The target is a NUDIX domain-containing protein from Enterococcus.

Target sequence: MQVTIIDTSSEFEKKVNFSYVVIISKYMGKFLFVRHKNRITLEIPGGKIEHGETAYEAAHRELAEETGATIFSLKKVFYYEVSTPLKTDYGMVFVSNVTQKSADLKFEISELYELNEFPKNSTYPTIQQKIFSHYLLNNA

Starting minibinder sequence: SEHLTPEEQMAVLDFFMEVWEEPASKQPPDFPELVAMGRLIEEIQRAIAQGDPEALAKLHELHDMLVDFIHS

Folding the sequences together gives this model.
């Protein structure tokens, strides 16, 4: 599975449909990661764009649902593509500064982690590590 | 959607089986989404072997399940 980073472009956004959002978020100087119910690995907050949502709406919903964030910013920073021999899907990456969050999480999320770095125990590090590393290089 | 020969379909399935193996090893063995993907892989193997016209559609389903899983 090939993952490629794509710089933001209004021309590109007109040509493709985005299926996923990923939100690199910070709270009190630490990055937020989630462990879904029944998983033992950590992930960057995100998920599938639902029918009728814009990418911004999906990012807002996913971050709030997965982390309990209630007051936060969202800024689009880059795209990525995920390619298989069958087809290519596109994702939009956001950064967020979270200023307020609730301790009440959705039942699908077992635990929220506040970390200084990308976790060693991640669900699929090849994709999420590449996204996170690109963010660090462009925001150092 | 494209036309694939049975040989090409098997090569795509082999690719997906390799992609599936890493996350499958990192979760409990009874994790529902991984069990469902494993069952779909077996279904596709049989469909390709039988020349079932639905084999390509099932490969697209497996793609979507894998990409959804790594974004969940």
């Amino acid at each position: 599975m090939q993952v490629t980073i794509i710089d933001t472009s209004s021309e590109f956004e007109k040509k493709v449909n985005f299926s996923y959002v990923v939100i690199i978020s910070k709270y009190m100087g630490k990055f937020l990661f989630v462990r879904h119910k029944n998983r033992i690995t950590l992930e960057i907050p995100g998920g599938k764009i639902e029918h009728g949502e814009t990418a911004y709406e999906a990012a807002h919903r996913e971050l709030a649902e997965e982390t309990g964030a209630t007051i936060f910013s969202l800024k689009k920073v880059f795209y990525y593509e995920v390619s298989t021999p069958l087809k290519t899907d596109y994702g939009m990456v956001f950064v967020s500064n979270v200023t307020q969050k609730s301790a009440d999480l959705k039942f699908e999320i077992s635990e929220l982690y506040e970390l200084n770095e990308f976790p060693k125990n991640s669900t699929y590090p090849t994709i999420q590590q590449k996204i996170f590393s690109h963010y660090l290089l462009n925001n150092a | 959607s494209e036309h694939l020969t049975p040989e090409e379909q098997m090569a795509v399935l082999d690719f997906f089986m390799e992609v599936w193996e890493e996350p499958a090893s990192k979760q409990p063995p009874d994790f529902p989404e991984l069990v469902a993907m494993g069952r779909l892989i077996e279904e596709i193997q049989r469909a390709i072997a039988q020349g079932d016209p639905e084999a390509l559609a099932k490969l697209h389903e497996l793609h979507d399940m894998l990409v959804d899983f790594i974004h969940s």

All structures and binding outcomes here are computed, and none has been measured.

The first step makes the binder replacements F31E+V67L. F31, in a loop, lies against target N38 and R39, while V67, in helix 3, touches target Y20. The variant is predicted to bind far better than the start and becomes the reference, the design on which further replacements are made and judged. E31 keeps only the N38 contact, and L67 reaches target M1 and V82 as well as Y20. Leucine may fill this hydrophobic patch more fully, although the paired change does not separate the two contributions.

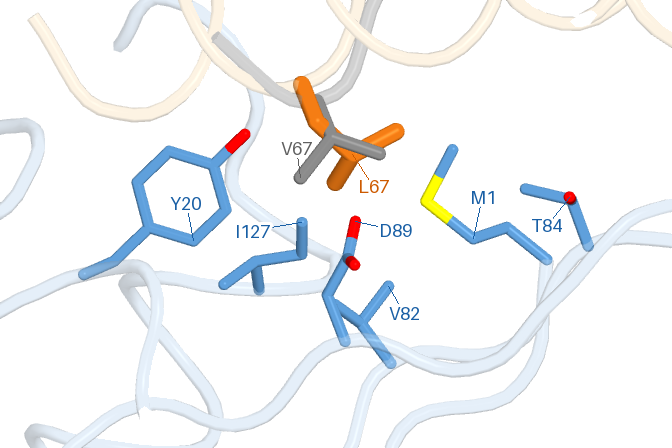
V67L is shown among target M1, Y20 and V82, with the old side chain gray, the new one orange and target residues blue. Only one of the repeated predictions is pictured each time, with dashes for its possible hydrogen bonds; the text follows the consensus of the predictions, so the two can differ.

H63Y alters a helix 3 histidine that hydrogen-bonds to target T84 and D89 and rests against K87. Predicted binding is essentially unchanged, so the reference keeps H63. Tyrosine retains the bond to D89 and adds contact with target L86 but loses the bond to T84, which may be an even trade.

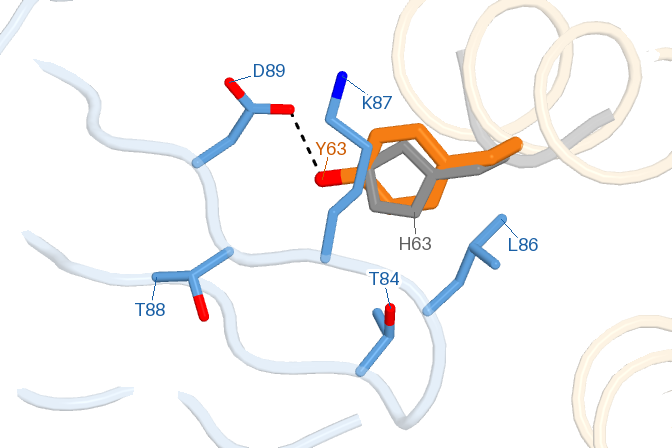
H63Y is shown beside target T84, L86, K87 and D89.

In E31F+L67M, the outgoing glutamate touches target N38, and the leucine touches target M1, Y20 and V82. Predicted affinity is lower, and the pair is dropped. F31 regains target R39, binder P32 loses N38, and methionine meets the same partners as leucine. The more flexible methionine may fit less well, but either replacement could be responsible.

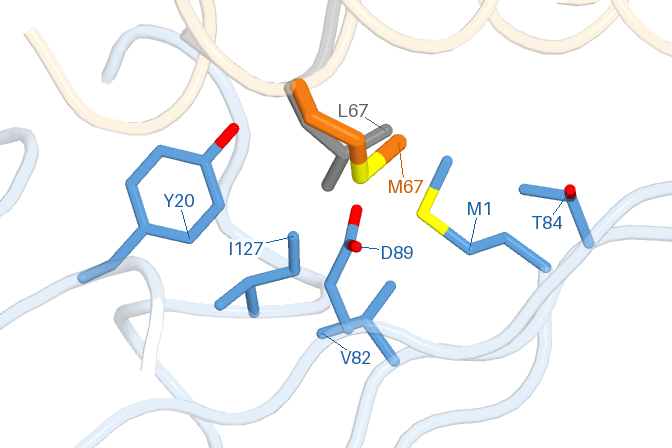
L67M is shown with target M1, Y20 and V82.

F15E replaces a helix 1 ring that sits against target M1, T84 and P85. The modelled interaction gets weaker, and F15 stays. Glutamate hydrogen-bonds to the M1 backbone and still touches P85, but the new bond probably cannot repay the lost nonpolar packing.

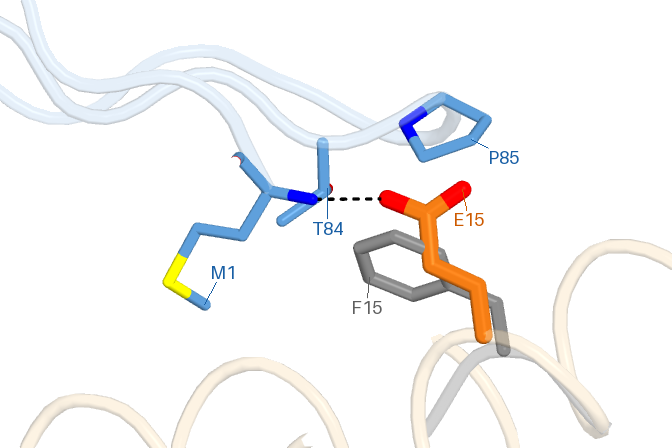
F15E is shown next to target M1, T84 and P85.

E31L changes the loop glutamate that contacts target N38. Predicted affinity is about the same, and the reference stands. Leucine touches both N38 and R39 of the target, while binder P32 loses N38. The negative charge at position 31 therefore seems dispensable.

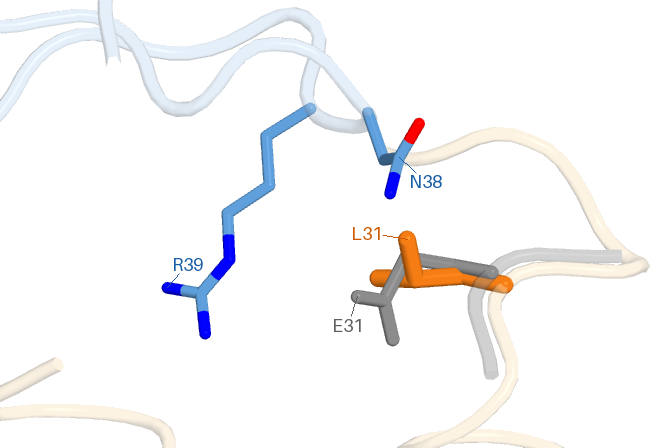
E31L is shown with target N38 and R39.

M10Q changes a helix 1 methionine that has no lasting contact with the target. The variant is predicted to bind more tightly and becomes the reference. Glutamine makes no lasting contact either, so the contacts do not explain the gain.

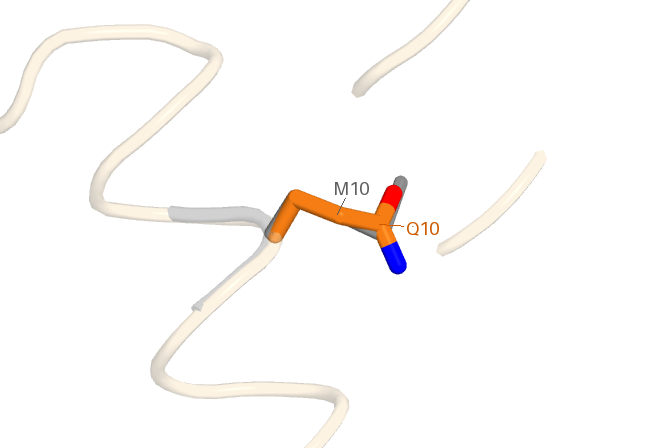
M10Q is shown with no target residue near enough to draw.

F16E replaces the helix 1 phenylalanine that covers target T84 and L86. Predicted binding is greatly reduced, and F16 is retained. Glutamate only grazes T84, and binder L67 loses target V82. As at position 15, a charged group appears to be a poor substitute for a ring against this largely nonpolar surface.

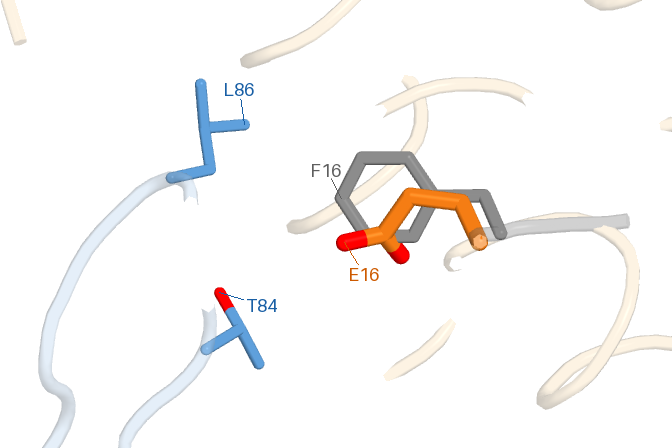
F16E is shown beside target T84 and L86.

H71W+S72F alters the binder's C-terminus. H71 lies against target Y20 and Y80 and hydrogen-bonds to Y80, while S72 bonds to target R39 and, through its backbone, H36. This variant is predicted to bind much more weakly and is set aside. Tryptophan loses the Y80 bond but extends to target V22, I127, Q128 and I131. Phenylalanine meets target H36, G46 and G47, with backbone bonds to H36, R39 and E43. Wider contact need not mean better fit: the large rings may crowd the site or bury polar groups, though neither can be blamed alone.

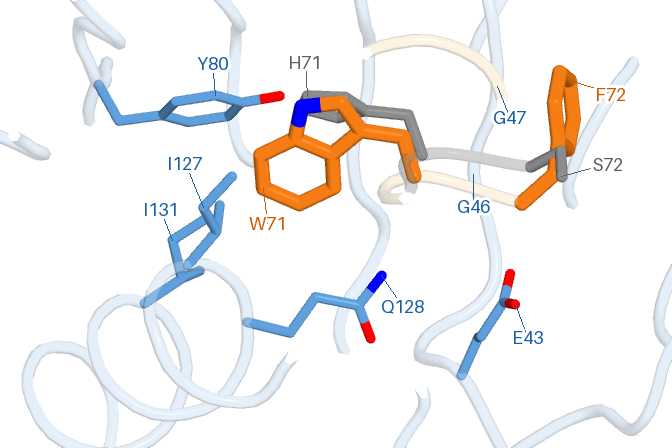
H71W+S72F is shown among target E43, G46, G47, Y80, I127, Q128 and I131.

L67A shortens the helix 3 side chain that spans target M1, Y20 and V82. The design is predicted to bind worse, so leucine remains. Alanine reaches only Y20 and probably leaves the hydrophobic patch underfilled, which supports a role for L67 in the first step.

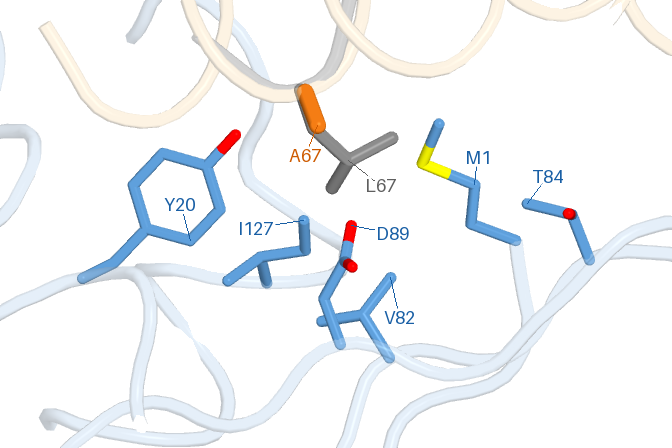
L67A is shown with target M1, Y20 and V82.

P23L replaces a helix 1 proline that touches target Y124. Predicted binding is improved, and this design becomes the reference. Leucine contacts target T123 as well as Y124, and binder I70 gains target M1, although binder V12 loses target L86 and binder E31 loses a salt bridge to target R39. Fuller coverage of the target loop is a plausible cause, and leucine also suits a helix better than proline does.

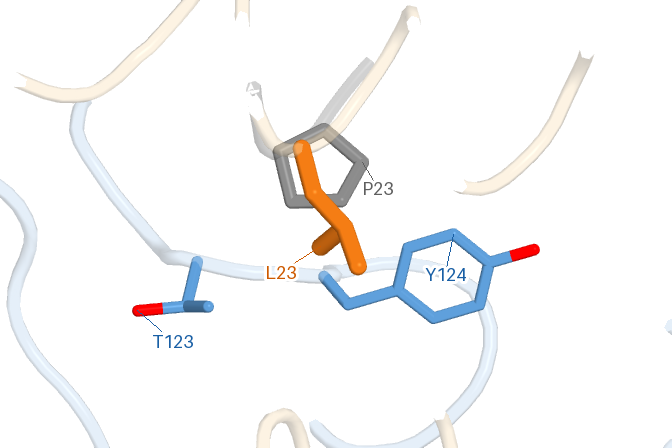
P23L is shown against target T123 and Y124.

H60Y changes a helix 3 histidine resting on target L86. There is little change in predicted affinity, and H60 is kept. Tyrosine also reaches target K87, a contact that apparently adds little.

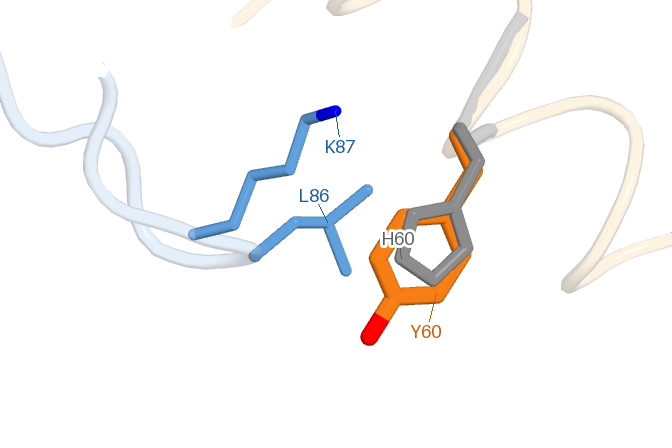
H60Y is shown beside target L86 and K87.

D68W removes a helix 3 aspartate that hydrogen-bonds to target Y20 and forms a salt bridge with K48. The modelled interaction is about as strong as before, and the reference stands. Tryptophan simply lies against K48. The lost polar bonds may be worth little on balance, as is common where water competes for them.

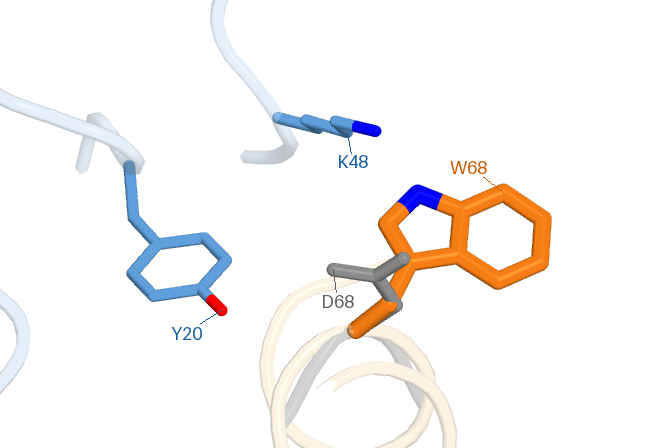
D68W is shown with target Y20 and K48.

D68K reverses the charge of that same partner of target Y20 and K48. Predicted binding is again about the same, and D68 stays. Lysine only brushes Y20, which strengthens the inference that the salt bridge is not essential.

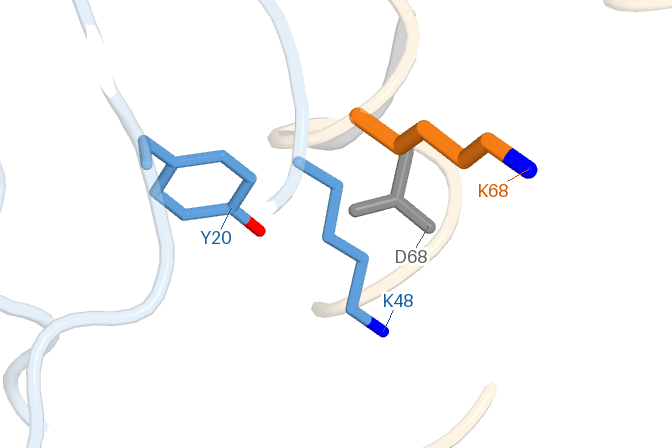
D68K is shown near target Y20 and K48.

L23H+H63D replaces the leucine on target T123 and Y124 together with the histidine bonded to target T84 and D89. The pair is predicted to bind more weakly and is not carried forward. H23 touches Y124 and bonds to the T123 backbone, while D63 keeps the T84 bond but loses the one to D89. Binder F15 and F16 also lose T84. Poorer packing along helix 1 could explain the decline, but this step alone cannot assign it to either replacement.

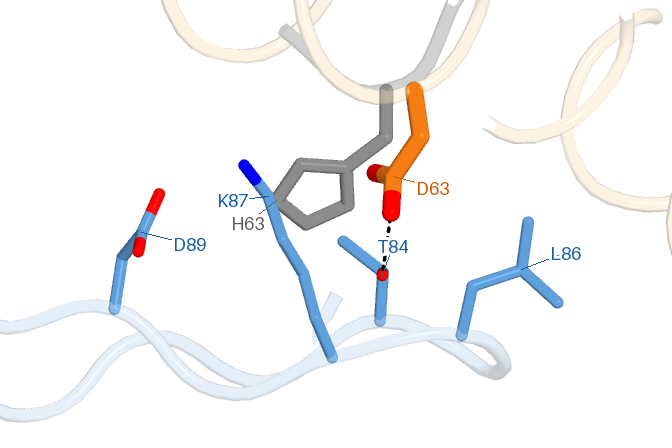
H63D is shown with target T84, L86, K87 and D89.

L23V+L67K changes the leucine on target T123 and Y124 and the leucine on target M1, Y20 and V82. Predicted affinity is far lower, and both leucines stay. Valine touches only Y124. Lysine keeps the partners of L67, bonds to the V82 backbone and forms a salt bridge with target D89, which loses its bond to binder H63. The cost may come from placing a charge in a hydrophobic patch, from thinner packing at position 23, or from both.

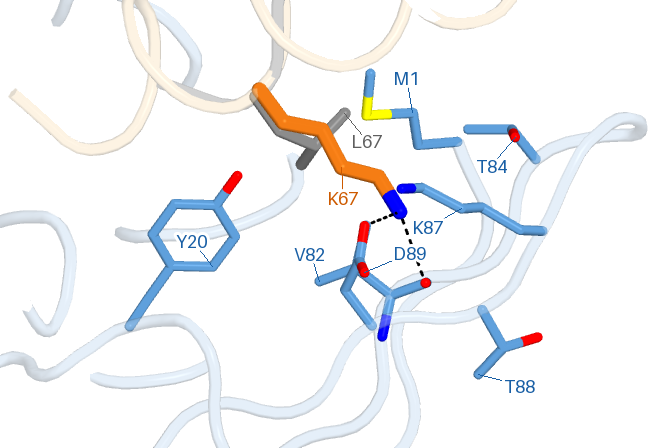
L67K is shown among target M1, Y20, V82 and D89.

S72T adds a methyl group to the terminal serine, which bonds to target H36 and R39. Predicted binding holds roughly steady, and the reference keeps serine. Threonine preserves the backbone bond to H36 and exchanges the R39 bond for contact with target G47, suggesting that a little extra bulk is tolerated.

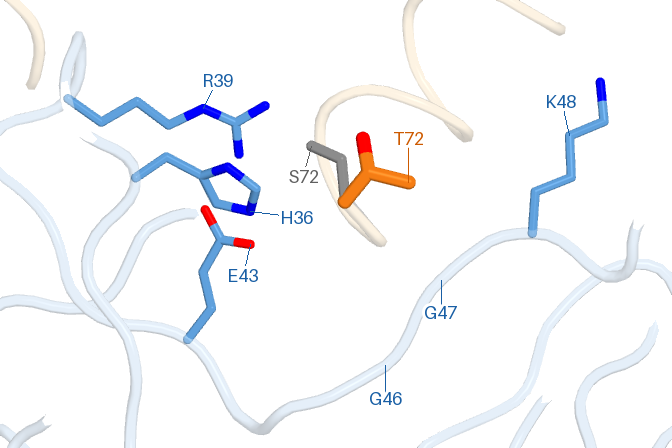
S72T is shown with target H36, R39 and G47.

H63D, now on its own, replaces the histidine bonded to target T84 and D89. The variant is predicted to bind about as well as the reference, which is retained. Aspartate bonds to T84 and lies against target L86 and K87. This tolerance points to L23H, alone or in combination with H63D, as the likely source of that pair's decline.

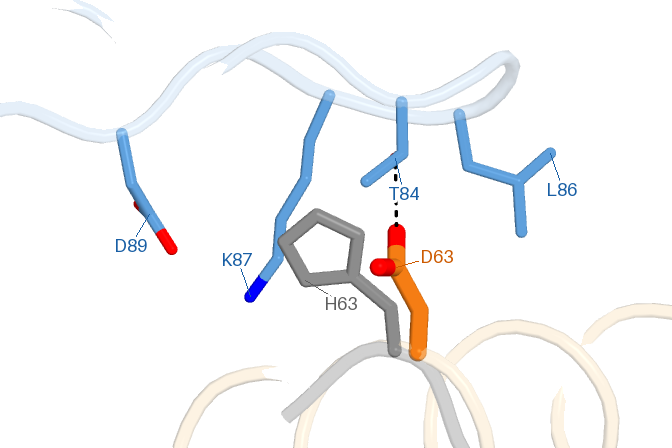
H63D is shown beside target T84, L86, K87 and D89.

The best design of the series carries M10Q+P23L+F31E+V67L. It is predicted to bind far better than the start, and its interface is modelled with confidence.

Final sequence: SEHLTPEEQQAVLDFFMEVWEELASKQPPDEPELVAMGRLIEEIQRAIAQGDPEALAKLHELHDMLLDFIHS

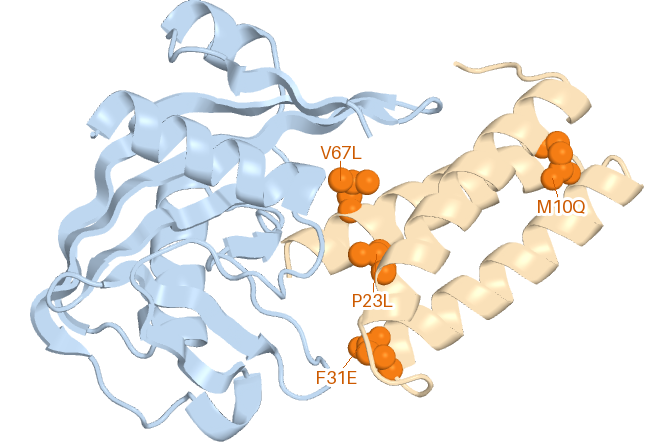
The whole complex is shown with the target pale blue, the binder pale orange and the side chains that differ from the start as orange spheres.

Against this target, the predictions favor nonpolar side chains of suitable size at a few binder positions. Phenylalanines at 15 and 16 cover target M1 and the T84 to L86 stretch, leucine at 23 covers target T123 and Y124, and leucine at 67 spans target M1, Y20 and V82. At the binder's C-terminus, they favor keeping H71 followed by a small serine or threonine. They also prefer glutamine to methionine at binder position 10, for reasons the contacts do not reveal.

Binder positions 31, 60, 63 and 68 tolerate the single replacements tried, even where a hydrogen bond or salt bridge is lost. The predictions argue against glutamate at 15 or 16, alanine at 67, large rings at 71 and 72 together, and the pairs that give up leucine at 23 or 67. In these models, new polar bonds do not make up for disturbing the main hydrophobic contacts.